User: A tryptophan on a loop marks this aromatic-rich site on PHLOEM PROTEIN 2-LIKE A9-like, a protein from Pentapetalae.

The target is: MAASTNKPHWDANTNVPEQKIPTENGLFTIKYPPKKLNIIWGNDSRYWRLPAEPTGSPAELIQVSWLEVTGTFDGAKGKKYEIGFEVSLTPDAFGWNGCHVYVMAKVGKRGKYSWKRSSLENPKTGNFQIPLETLDIKVDDNPNNTDTKIYFGMYEVWSGKWKGGLKIYNAIIKEVPVTPPPATTSS

The starting design, a 65-residue helical minibinder, is: MSIYEKMDKGLATIEFLKEKLKENYENQYKHIKKSGDDGETIERMLEGLEERYLAMVEDLEAMEN

How is each candidate judged?

Model: Against the working design, the best so far. All structures and outcomes are computed, and none is confirmed by experiment.

User: True or false: N24F with G48H would cost the binder some binding.

Model: True, predicted binding falls sharply. Binder Asn24, in helix 1, touches target Trp66 and hydrogen-bonds to the Val157 backbone, while binder Gly48, in helix 2, bonds through its backbone to target His9. The candidate cannot be placed reliably, and neither substitution can be blamed alone.

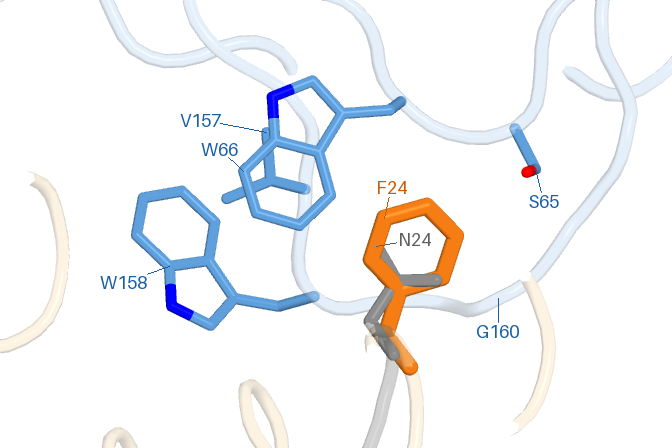
N24F, old side chain gray and new orange, with target Trp66 and Val157 in blue. In every panel, a dashed line is a polar contact in that particular model; only those that persist from model to model count as bonds in the text.

User: Is it true that N24I would leave binding unaffected?

Model: No, binding is predicted to drop. Isoleucine still touches target Trp66, but its side chain cannot hydrogen-bond to Val157, which probably explains the loss.

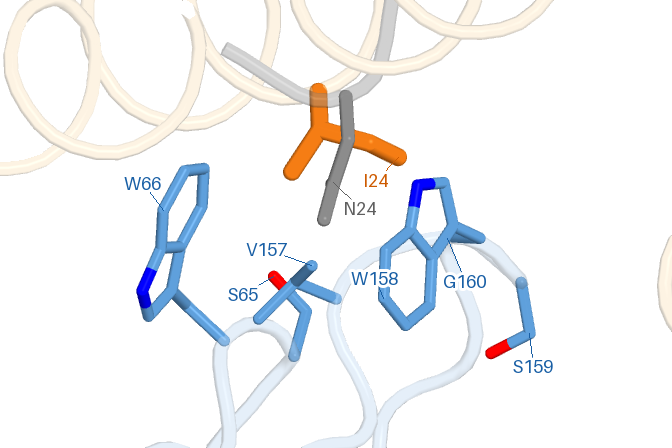
N24I beside target Ser65, Trp66 and Val157.

User: Would N24W be preferred over the working design?

Model: No, the working design is predicted to bind far better. No dependable binding arrangement emerges, suggesting that a bulky ring cannot replace the small, polar amide.

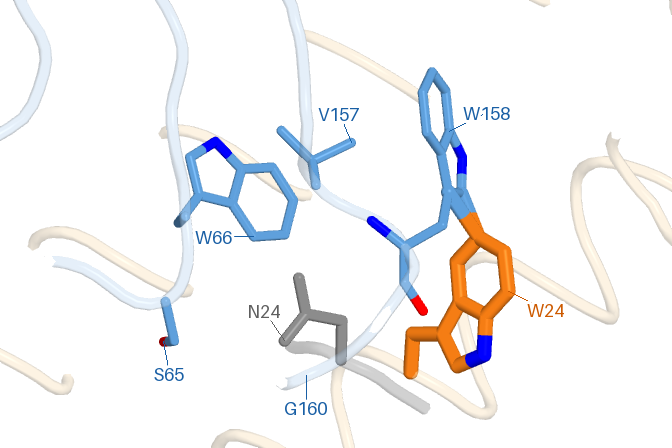
N24W with target Trp66, Val157 and Trp158.

User: True or false: I3V with L17K would weaken binding.

Model: True, the predicted loss is large. In helix 1, binder Ile3 rests against target Trp158 and binder Leu17 grazes it. The candidate's placement is uncertain, so the cause remains unresolved.

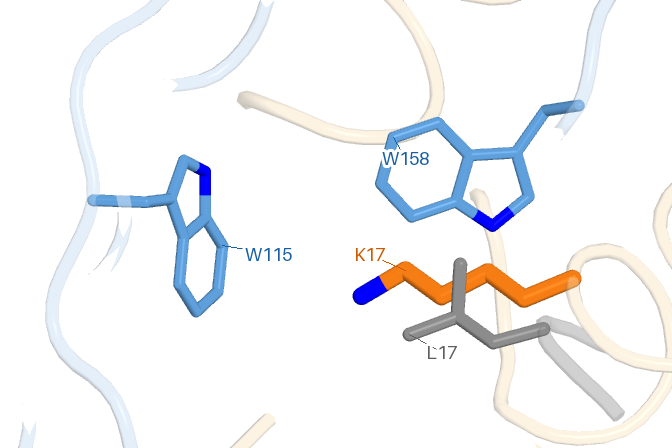
L17K with target Trp115 and Trp158.

User: Would D59E leave binding unaffected?

Model: Yes, essentially, in the prediction. Glutamate keeps the salt bridge from helix 2 to target Lys106, though it loses contact with Tyr113. The binder retains Asp59.

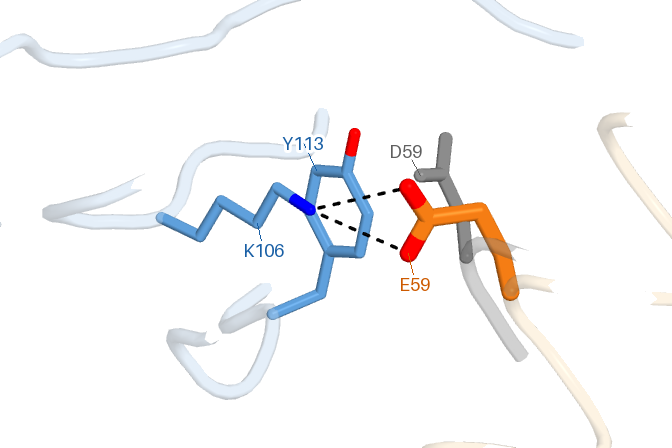
D59E beside target Lys106 and Tyr113.

User: Would Y53N engage the target better than the working design?

Model: No, it is predicted to bind worse. Both residues at this helix 2 position only brush target Trp66. Elsewhere, binder Tyr4 and Gln28 gain contacts, so the contacts do not explain the decline.

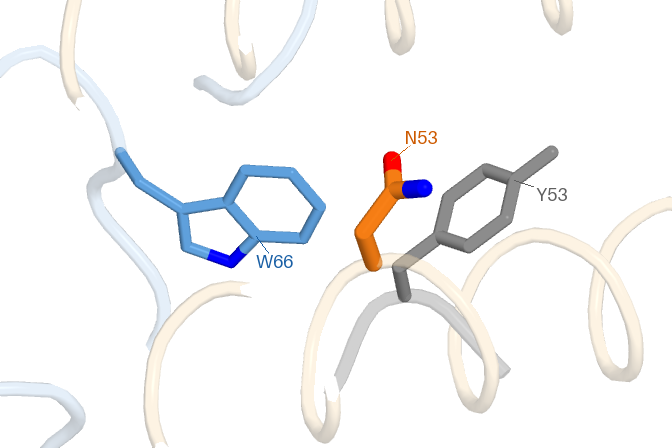
Y53N near target Trp66.

User: True or false: Q28Y would cost some binding.

Model: False; predicted binding improves. Binder Gln28, in helix 1, hydrogen-bonds to target Ser65. Tyrosine instead bonds to target Trp41 and nestles among Trp41, Trp66 and Trp162. An aromatic ring with a polar tip appears to suit this tryptophan cluster. Q28Y joins the working design.

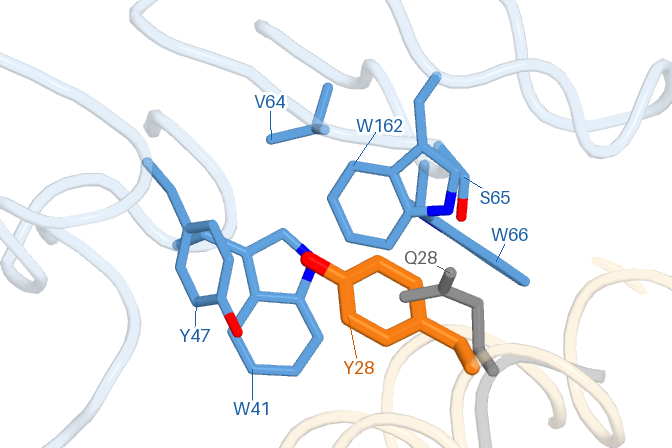
Q28Y among target Trp41, Ser65, Trp66 and Trp162.

User: Is it true that L21F would make no difference?

Model: No, modelled binding drops steeply. Binder Leu21, in helix 1, lies against target Trp66 and Val157. Phenylalanine trades Trp66 for Trp158, and binder Tyr53 also loses its Trp66 contact. The larger side chain may keep the helices from settling.

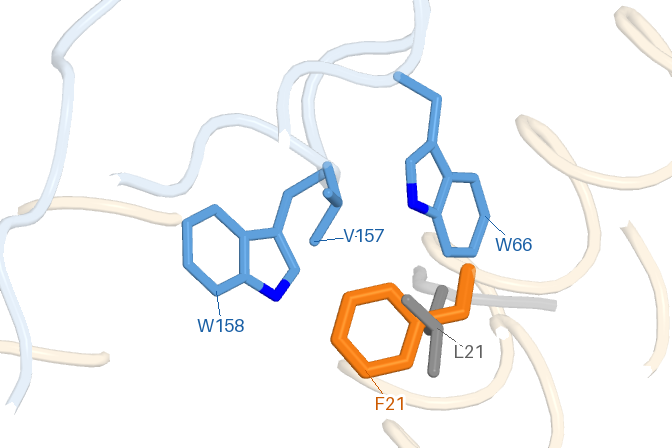
L21F beside target Trp66, Val157 and Trp158.

User: Would E51Y be preferred over the working design?

Model: No, neither is predicted to bind better. Binder Glu51, in helix 2, only skims target His9, and tyrosine finds no lasting partner. Glu51 stays.

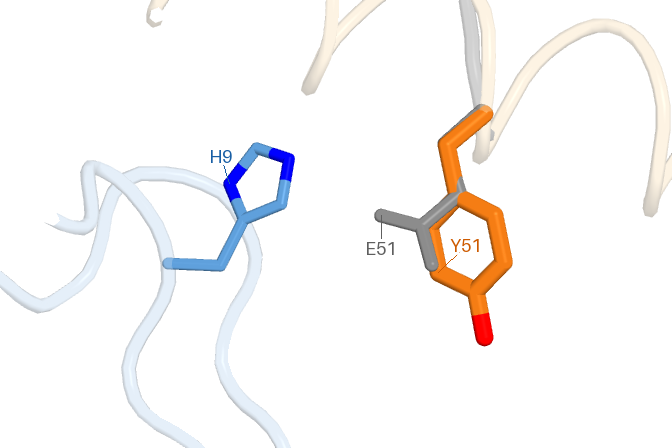
E51Y near target His9.

User: True or false: N24T with M45E would reduce binding.

Model: True, predicted binding is far weaker, with no reliable placement. In the working design, Asn24 now hydrogen-bonds to target Ser65 as well as Val157, and binder Met45, in helix 2, lies against target Trp41 and Tyr47. Threonine may be too short, or glutamate unsuited to those rings, but the effects cannot be separated.

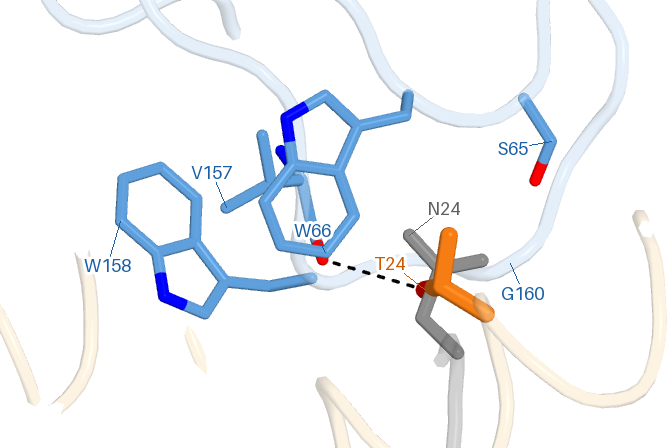
N24T with target Ser65, Trp66 and Val157.

User: Is it true that Y4M would leave binding unaffected?

Model: Yes, computed binding is about the same. Binder Tyr4, early in helix 1, touches target Cys99, His100, Tyr102 and Arg117 and hydrogen-bonds to Glu156. Methionine makes only glancing contacts, so that patch seems to contribute little. The substitution is not adopted.

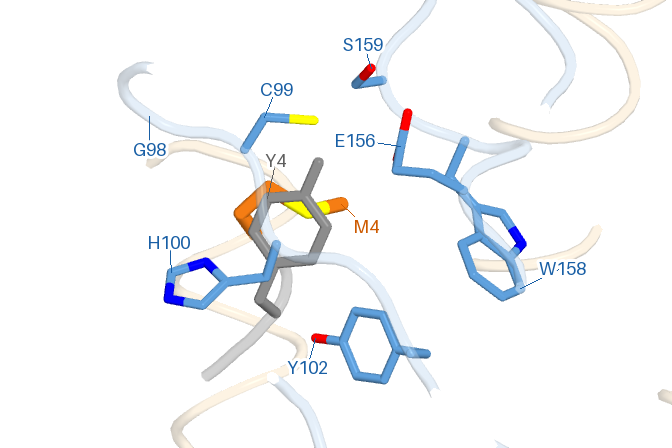
Y4M near target His100, Tyr102 and Glu156.

User: Would N24Y be favored over the working design?

Model: No, it is expected to bind far worse. The candidate has no trustworthy placement. Despite its hydroxyl, tyrosine probably cannot reproduce asparagine's close hydrogen bonds to target Ser65 and Val157.

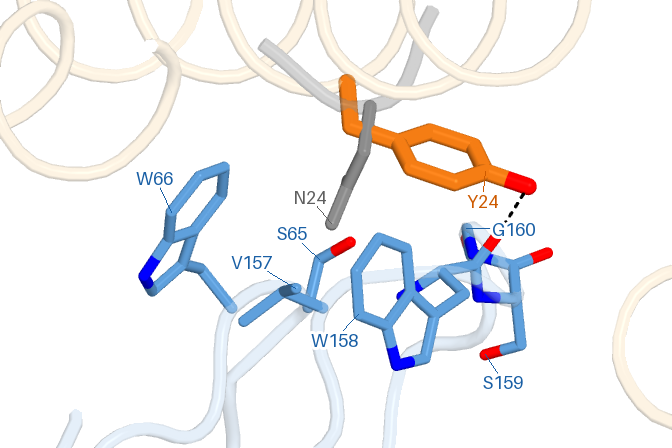
N24Y with target Ser65, Val157 and Gly160.

User: True or false: L21A would sacrifice some binding.

Model: False; it gains predicted binding. Alanine keeps contact with target Trp66 and gives up Val157. Binder Asn24 and Met56 now reach Trp66, and Met56 also reaches Val157, although binder Leu49 loses Trp66. Together with L21F, this suggests that less bulk here lets neighboring residues fit better. L21A is carried forward.

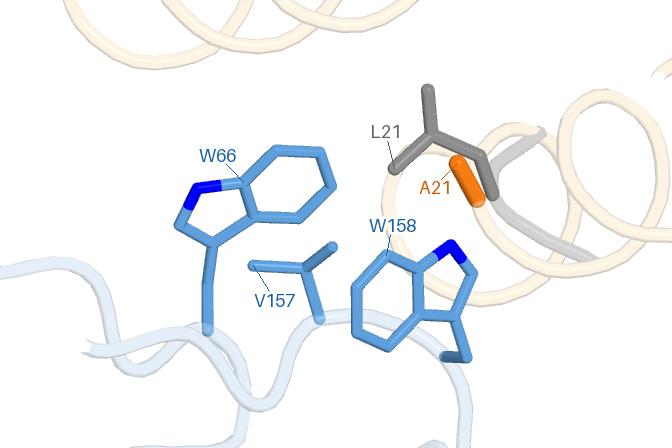
L21A beside target Trp66, Val157 and Trp158.

User: Would A62L leave binding as it is?

Model: Yes, predicted binding is essentially unchanged. Binder Ala62, late in helix 2, hardly reaches the target. Leucine contacts target Lys106 and Tyr113 and adds a backbone hydrogen bond to the latter, but binder Asp59 loses its salt bridge to Lys106. Gains and losses may cancel, and Ala62 stays.

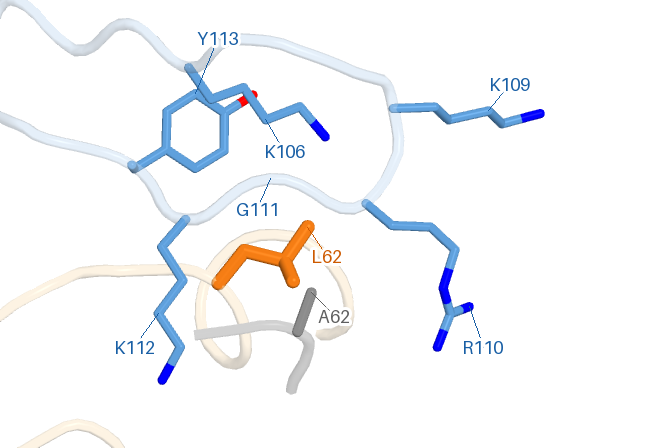
A62L with target Lys106, Lys112 and Tyr113.

User: Would Y4M with G48A be preferred over the working design?

Model: Yes, it is predicted to bind better, and both are kept. Binder Ala48 preserves the backbone hydrogen bond to target His9 and adds packing against Pro8 and His9, while binder Met4 has no stable contact. Binder Met45 also reaches Pro8, and binder Leu17 gains a backbone hydrogen bond to target Trp158 as binder Ile3 and Met7 leave that ring. Since Y4M alone is neutral in an earlier design, G48A is the likelier contributor, though it is not tested alone.

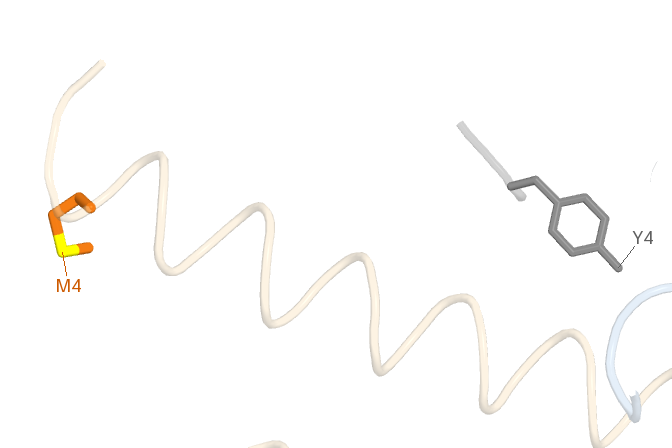
Y4M, with the old binder overlaid on the new pose and no target residue close enough to draw.

User: Which design comes out best?

Model: The one carrying Y4M, L21A, Q28Y and G48A, with a confidently modelled interface and far better predicted binding than the start.

Its sequence is: MSIMEKMDKGLATIEFLKEKAKENYENYYKHIKKSGDDGETIERMLEALEERYLAMVEDLEAMEN

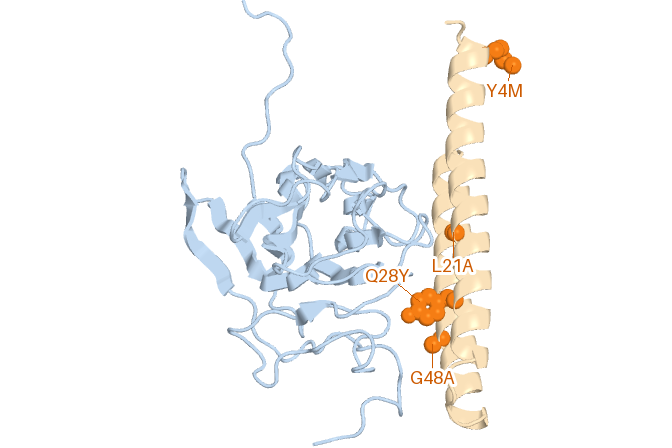
The final complex, target pale blue and binder pale orange, with substituted side chains as orange spheres.

User: What does this target want from a binder?

Model: The predictions favor close packing around its tryptophans, supported by hydrogen bonds. On binder helix 1, that means a small residue at 21, asparagine at 24 for the backbone of target Ser65 and Val157, and tyrosine at 28 among target Trp41, Trp66 and Trp162.

On helix 2, the best design places alanine at 48 against target Pro8 and His9, and nonpolar side chains at 45, 49, 56 and 63 against the target's aromatic rings. Binder Arg52 pairs with target Glu68, and either acidic residue at 59 pairs with target Lys106. Several of these preferences rest on modelled contacts alone.

Binder positions 4, 51 and 62 tolerate the substitutions tried. The predictions argue against replacing Asn24, adding bulk at 21, or exchanging Tyr53 for asparagine.